Designing a nanobody against a HEPN domain-containing protein

The target is a HEPN domain-containing protein from Gammaproteobacteria.

Target sequence: MSERGTGELILTLGEDFQRCYTNVLKDIEEGEKQEDGTTLADHEFNARQLVRAGFAYIEGVSFSLKVAAIDDAIDNGIELTQAEIDLAFEVSHQLNDKGEIVAVSAHINLTKNIKFAFNLYSKAHQLNKAFHAGGAWWGDFKKAIKIRDRLMHPRSPEDLDIEPSEVITVISAVRGFEALLTEYVEVKA

Starting nanobody, numbered sequentially along the chain: QVQLQESGGGLVQAGGSLRLSCAASGYTSSILNMGWYRQAPGKEREFVAAIFLLGSTNYADSVKGRFTISRDNAKNTVYLQMNSLKPEDTAVYYCAALTSLSGYSFDYWGQGTQVTVSS

In silico complex, binder last:
């Protein structure tokens, strides 16, 4: 029996983002001390941590939505295909050296995974919602992905520099993601 | 287990204000979302407002612009500021908490606090 579940995962990731957000806000308030030099390096570290924590939250929630959708589909009598179940758990199937079928972890593109997670959750709860990718926050989210990719796969020192406008873009993406989440997980009478 | 305790209800004249509080205790390390529902006599329980972990909010249409929900994550407490109260806001207000994305939206409920708005 697990003592910890996806609820604690989401809370931890959210609290991590909130701590990073608080640090970035303090850096903005301390901007008047930029003659110090060392303050700028700390500000860039905090900005990078904000980006990392923001995507950890989005990815953790997206996985948790898929797991919840499977559990809720069972409870609601909604039939899911094996493909949907495999994609929800992020697994694929291979043959080992003995010709036996084994399950292995599978990478899923983040934007496709988010769309799938919300659509699967909507199916499990019969919400009649289709994910829409046309809102302003989705544009900010796609920009935020490029910022994350730059940080995770840097080719030069400049790739690690985070501009203030980029911080705002990441914050907007994370808040937009959570706002979308509120449309799906709160049942309105 | 999570325990929810509401406070701040009472009698108020139409146009007045009240501030409800709900403190969570127990296994609070898994609370994702907190919110408020209300139930008037003879009616079904209805959604009022909720606030998610990072501060995103959602409101019933009937209370938008008049009610404001806020959250203090350090205290595991949610607040409902109710302004411009109307007699139709009279109800028992229940605090609710969500600890998982699965199931129906809220896992835990408070005992409720009465709000009465007189004309």
């Amino acid at each position: 029996m697990s003592e910890r579940g996806t609820g604690e995962l989401i809370l931890t990731l959210g609290e991590d983002f909130q701590r990073c957000y608080t640090n970035v806000l303090k850096d903005i308030e301390e901007g008047e001390k930029q003659e110090d030099g060392t303050t700028l390096a700390d500000h860039e570290f905090n900005a990078r941590q904000l980006v990392r924590a923001g995507f950890a939250y989005i990815e953790g929630v997206s996985f948790s939505l898929k797991v919840a959708a499977i559990d809720d589909a069972i409870d609601n009598g909604i039939e899911l295909t094996q493909a949907e179940i495999d994609l929800a758990f992020e697994v694929s199937h291979q043959l080992n050296d003995k010709g036996e079928i084994v399950a292995v972890s599978a990478h899923i593109n983040l934007t496709k995974n988010i769309k799938f997670a919300f659509n699967l959750y909507s199916k499990a709860h019969q919400l009649n919602k289709a994910f829409h990718a046309g809102g302003a926050w989705w544009g900010d989210f796609k920009k935020a992905i490029k910022i994350r990719d730059r940080l995770m796969h840097p080719r030069s020192p400049e790739d690690l520099d985070i501009e203030p406008s980029e911080v705002i873009t990441v914050i907007s993406a994370v808040r937009g993601f959570e706002a979308l989440l509120t449309e799906y997980v709160e049942v309105k009478a | 287990q999570v325990q929810l305790q509401e406070s701040g209800g009472g009698l108020v004249q139409a146009g007045g204000s009240l501030r409800l509080s709900c403190a969570a205790s127990g296994y609070t390390s898994s609370i994702l979302n907190m919110g408020w529902y209300r139930q008037a006599p003879g009616k079904e329980r209805e959604f009022v407002a909720a606030i998610f972990l990072l501060g995103s909010t959602n409101y019933a249409d009937s209370v938008k612009g008049r009610f404001t929900i806020s959250r203090d994550n350090a205290k595991n407490t949610v607040y409902l500021q109710m302004n411009s109260l109307k007699p139709e806001d009279t109800a028992v207000y229940y605090c609710a908490a969500l600890t998982s994305l699965s199931g129906y939206s809220f896992d835990y409920w408070g005992q409720g606090t009465q709000v009465t708005v007189s004309s």

All structures and binding effects described here are computed predictions, not laboratory measurements.

1. What do L53W and Y59D do to the starting design? In the binder's CDR2, L53 rests on target I10 and L11 and hydrogen-bonds through its backbone to Q18, while binder Y59 has no steady contact. The pair is predicted to diminish binding, so the starting design remains the current lead. The variant cannot be placed reliably on the target, which leaves crowding by the larger tryptophan only a guess.

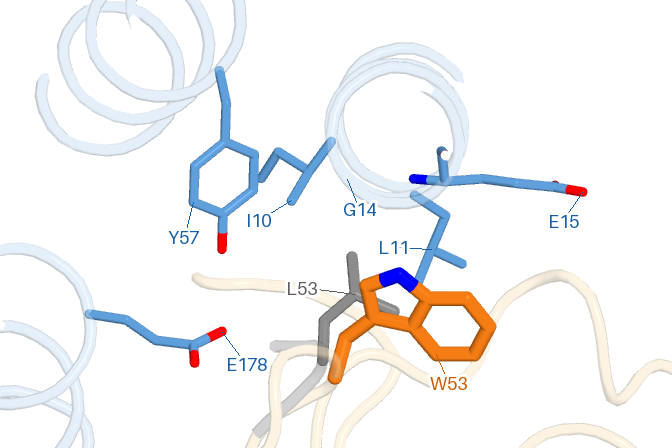
L53W near target I10, L11, G14 and Y57, with the old side chain gray, the new one orange and target residues blue. Dashes in these pictures mark polar contacts in a single prediction; some don't hold up in repeat predictions, and the text doesn't count them.

2. How does the binder fare with S30L and S56I? S30 in CDR1 grazes target L11, and S56 in CDR2 lies against target E178, hydrogen-bonding through both backbone and side chain. This variant is expected to hurt and is dropped. L30 meets target L11, and I56 touches target R175, E178, A179 and T182, but its hydrogen bonds are gone. The added nonpolar contact may not repay the loss of polar partners for the glutamate.

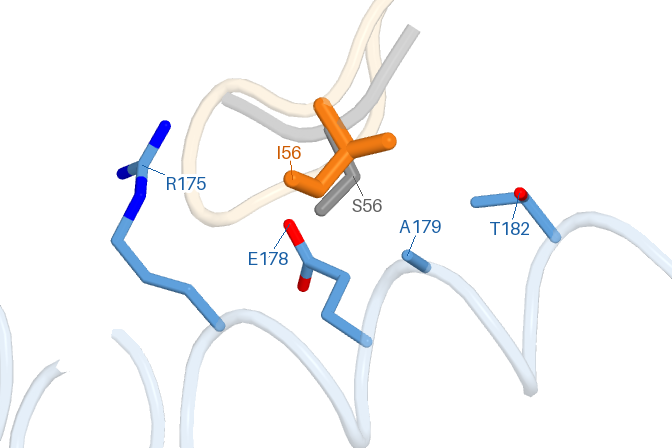
S56I beside target R175, E178, A179 and T182.

3. What follows from enlarging two CDR3 residues with G103Q and S105W? The backbone of G103 hydrogen-bonds to target D72, and S105 brushes target V187. The change is predicted to be roughly neutral and is not kept. Q103 retains the backbone bond, leans on target D72 and H125 and hydrogen-bonds to N76, while W105 finds no steady partner. Position 103 seems to have room for a long polar side chain, although extra contacts need not bring a gain.

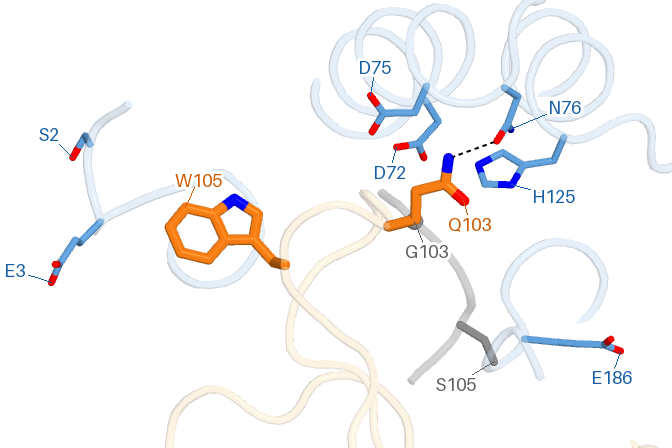
G103Q and S105W with target D72, D75, N76, H125 and E186.

4. Do S30G and L32Q in CDR1 help or hurt? S30 lightly touches target L11, whereas L32 covers target G7, I10 and L11. Together they are predicted to destabilize the complex, and the current lead stands. G30 has no steady contact, Q32 keeps only target I10, and binder L53 loses its bond to target Q18. Uncovering the hydrophobic target L11 is a plausible cost.

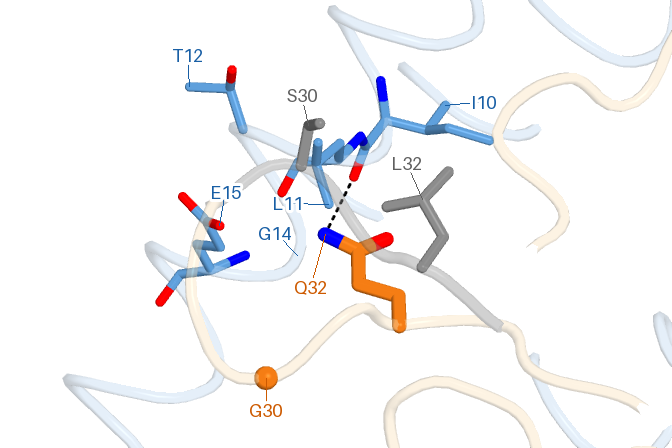
L32Q and S30G near target I10, L11 and E15, with the old binder laid onto the new pose.

5. What if two leucines become beta-branched, through L32I and L54V? L32 sits on target G7, I10 and L11. L54 in CDR2 nestles among target G14, F17, Q18, Y57 and E178, with a backbone bond to E178. The variant is predicted to be deleterious and is set aside. I32 loses target L11 and V54 loses target G14 and Q18, although new backbone bonds join V54 to target R175 and binder L53 to target E178. Side-chain shape and reach probably matter as well as hydrophobicity.

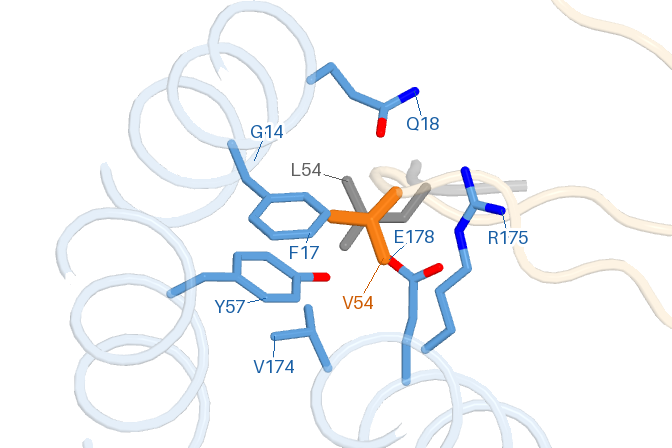
L54V among target G14, F17, Q18, Y57, R175 and E178.

6. How about S30D with L54F? S30 only skims target L11, while L54 occupies the site around target F17 and Y57. This pair is expected to hurt greatly and is discarded. No dependable pose emerges, so contacts cannot explain the result. The ring may be too bulky, or the aspartate unwelcome near target L11.

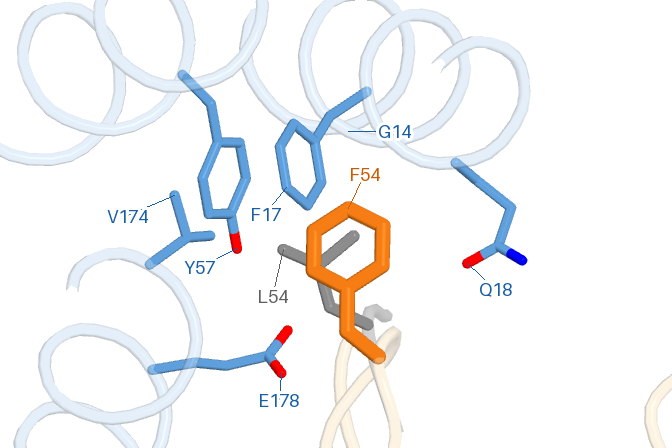
L54F with target F17, Q18, Y57, V174 and E178.

7. What is the effect of L32P and L101F? L32 contacts target G7, I10 and L11. L101 in CDR3 lies against target I10, S64, L65 and V185, with a backbone bond to Y121. The pair is predicted to boost binding strongly, and this variant becomes the current lead. The pose shifts: P32 rests on target L11, and F101 fits against target V61, L65, Y121 and L181, keeping the backbone bond. Binder V2 reaches target L11, binder N33 bonds to target Y57, and binder Y37 moves its hydrogen bond from the backbone of target V187 to that of V185. Binder L53 gives up target L11 and its bond to Q18. The phenyl ring may fill the hydrophobic site between helices better, but proline could also reshape CDR1, so neither earns the credit alone.

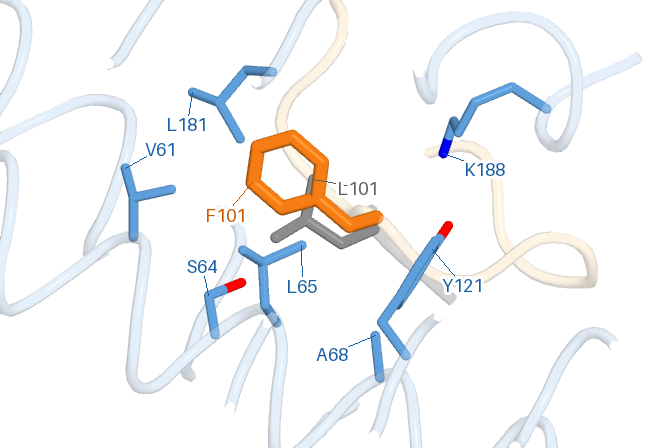
L101F among target V61, S64, L65, Y121 and L181.

8. What happens when F52M and Y104G are added? F52 in CDR2 spans target E178, L181, T182 and V185. Y104 in CDR3 lies along target D72, D75 and N76 and hydrogen-bonds to N76. The substitutions are predicted to destabilize the complex severely, and neither is retained. M52 loses target V185, and G104 only grazes target H125, K188 and A189. Among other rearrangements, binder S29 gains a bond to target E15 and binder N33 loses its bond to target Y57. Removing the tyrosine likely costs both an anchor and loop rigidity, though this variant does not isolate it.

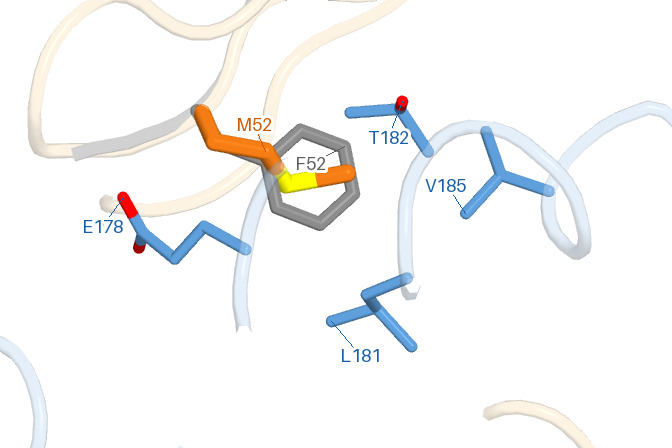
F52M against target E178, L181, T182 and V185.

9. How do the same positions respond to F52N and Y104R? F52 covers the target helix around L181, and Y104 engages target D72, D75 and N76. The result is predicted to be highly deleterious, leaving the current lead unchanged. The modelled pose is too uncertain to read. Asparagine may be too small and polar for its patch, and nearby aspartates do not guarantee that arginine can replace a ring.

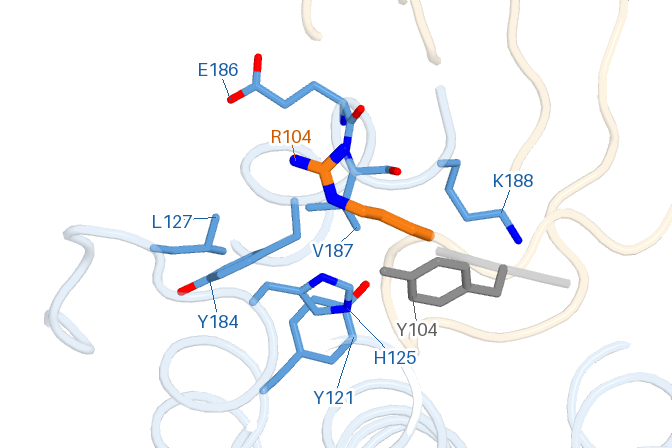
Y104R near target Y121, H125, E186 and K188, with the variant laid onto the earlier design's pose.

10. What comes of pairing L54V with Y104S? In the current lead, L54 touches target F17, Y21, V174 and R175 and keeps its backbone bond to E178, while Y104 lies on target D72, D75 and N76. The pair is predicted to diminish binding sharply and is rejected. Without a trustworthy pose, one can only suspect that shortening both side chains weakens two separate footholds.

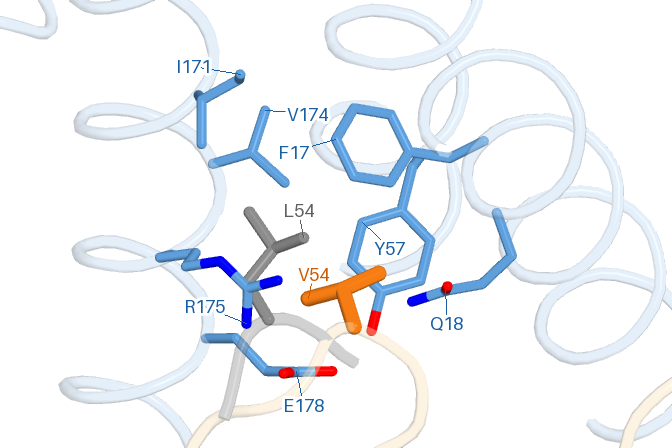
L54V near target F17, Y57, I171, V174 and R175.

11. Where do I31Y and L53R take the design? I31 in CDR1 has a faint contact with target Q18. L53 now sits against target G14, Q18, Y57 and E178, with a backbone bond to E178. These substitutions are expected to hurt badly and are not carried forward. No reliable contacts are available, but arginine, like tryptophan earlier, may be too large for position 53.

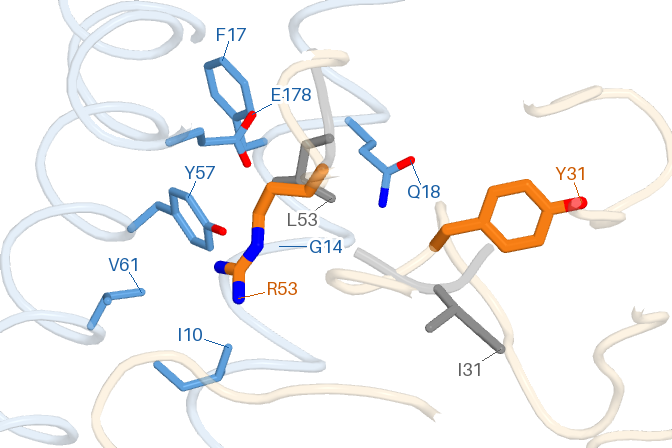
L53R and I31Y near target G14, Q18, Y57 and E178, with the variant laid onto the earlier design's pose.

12. What does F52M do in the company of G103R? F52 contacts target E178, L181, T182 and V185, and G103 offers only its backbone bond to target D72. The combination is predicted to be beneficial and becomes the current lead. M52 keeps all those partners except V185, while R103 preserves the bond and reaches target V187. Binder A50 loses contact with target V185, and binder S105 loses a backbone bond to target K188. The gain may come from arginine's reach or methionine's flexibility. Since methionine is tolerated here, Y104G is the likelier culprit in variant 8.

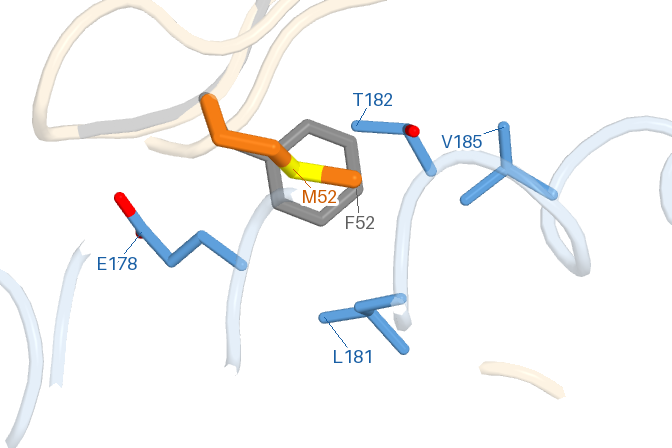
F52M beside target E178, L181, T182 and V185.

13. How do R103I and Y104F affect the complex? R103 touches target V187 and bonds through its backbone to D72, while Y104 rests on target D72, D75 and N76, hydrogen-bonding to the last. They are predicted to destabilize it greatly, so the current lead holds. The variant has no well-defined pose to inspect. Losing the tyrosine hydroxyl could matter, as could putting a branched hydrophobic residue beside an acidic surface.

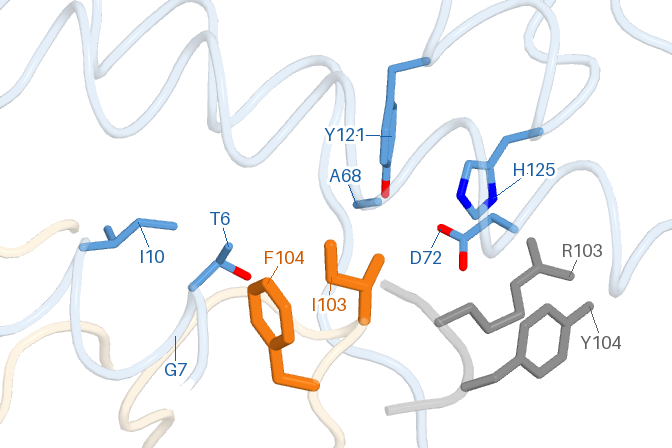
R103I and Y104F with target A68, D72, Y121 and H125.

14. What results from F101Y and D107W in CDR3? F101 is surrounded by target V61, S64, L65, Y121 and L181, with a backbone bond to Y121, and binder D107 has no steady partner. The variant is predicted to be strongly deleterious and is dropped. Y101 keeps the bond but trades packing against target Y121 for I10 and V185, and W107 meets target V187. Other contacts appear, yet binder I31 and N33 lose their bonds to target Q18 and Y57, respectively. A hydroxyl in a mostly nonpolar site may unsettle the fit, though the tryptophan could share the blame.

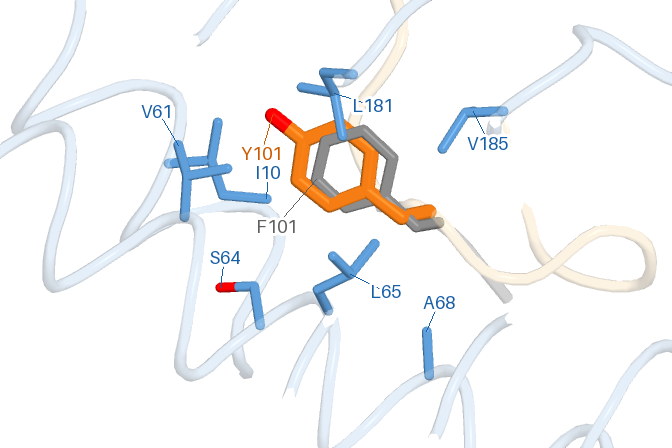
F101Y among target I10, V61, S64, L65, L181 and V185.

15. What do Y27F and S100D bring? Y27 in CDR1 just reaches target E15, and S100 in CDR3 just reaches target G7. The pair is predicted to stabilize the complex and is adopted. F27 settles on target L11 in place of binder V2, and D100 makes a backbone bond to target K188. Further backbone-involving bonds link binder T28, R103 and S105 to target E15, A189 and K188, respectively. Phenylalanine plausibly suits the leucine, and aspartate may complement the nearby lysine, but their contributions cannot be separated.

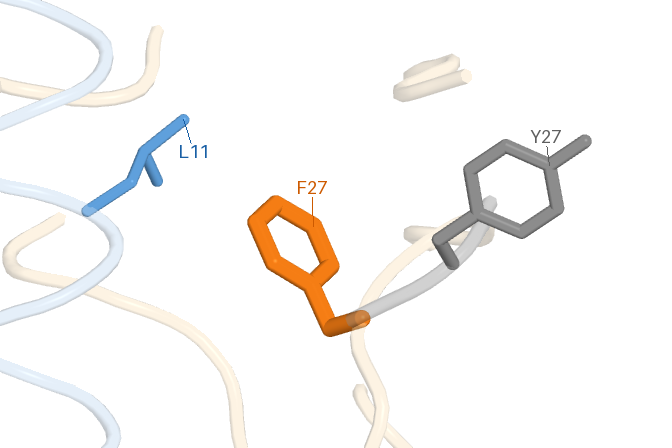
Y27F beside target L11, with the old binder laid onto the new pose.

The best design overall is variant 15, which carries Y27F, L32P, F52M, S100D, L101F and G103R. Together these are predicted to boost binding greatly over the start, and the interface is modelled with confidence.

Final nanobody: QVQLQESGGGLVQAGGSLRLSCAASGFTSSIPNMGWYRQAPGKEREFVAAIMLLGSTNYADSVKGRFTISRDNAKNTVYLQMNSLKPEDTAVYYCAALTDFSRYSFDYWGQGTQVTVSS

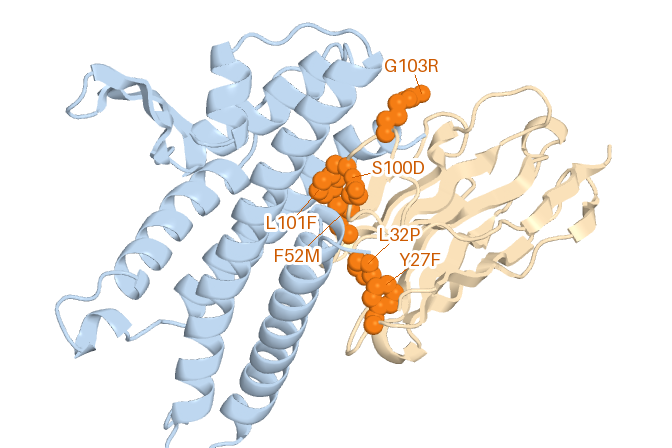
The whole final complex, with the target pale blue, the binder pale orange and side chains that differ from the start as orange spheres.

What does this target want from a binder? Every variant pairs two substitutions, so preferences at single positions are inferences. In CDR3, the predictions favor phenylalanine at 101 for the hydrophobic site around target V61, L65 and L181, and tyrosine at 104 along target D72, D75 and N76. Aspartate at 100 and arginine at 103 accompany bonds to the target's C-terminal end. In CDR2, they favor leucines at 53 and 54, a hydrophobic residue such as methionine at 52, and a small polar serine at 56. In CDR1, they favor nonpolar cover for target L11, supplied by F27 and P32, with binder N33 hydrogen-bonding to target Y57.

The predictions disfavor variants that replace binder Y104, add a hydroxyl at 101, put bulky or charged residues at 53, resize 54, or place polar amides at 32 or 52. They also suggest that extra contacts are worth little when established ones are lost in exchange.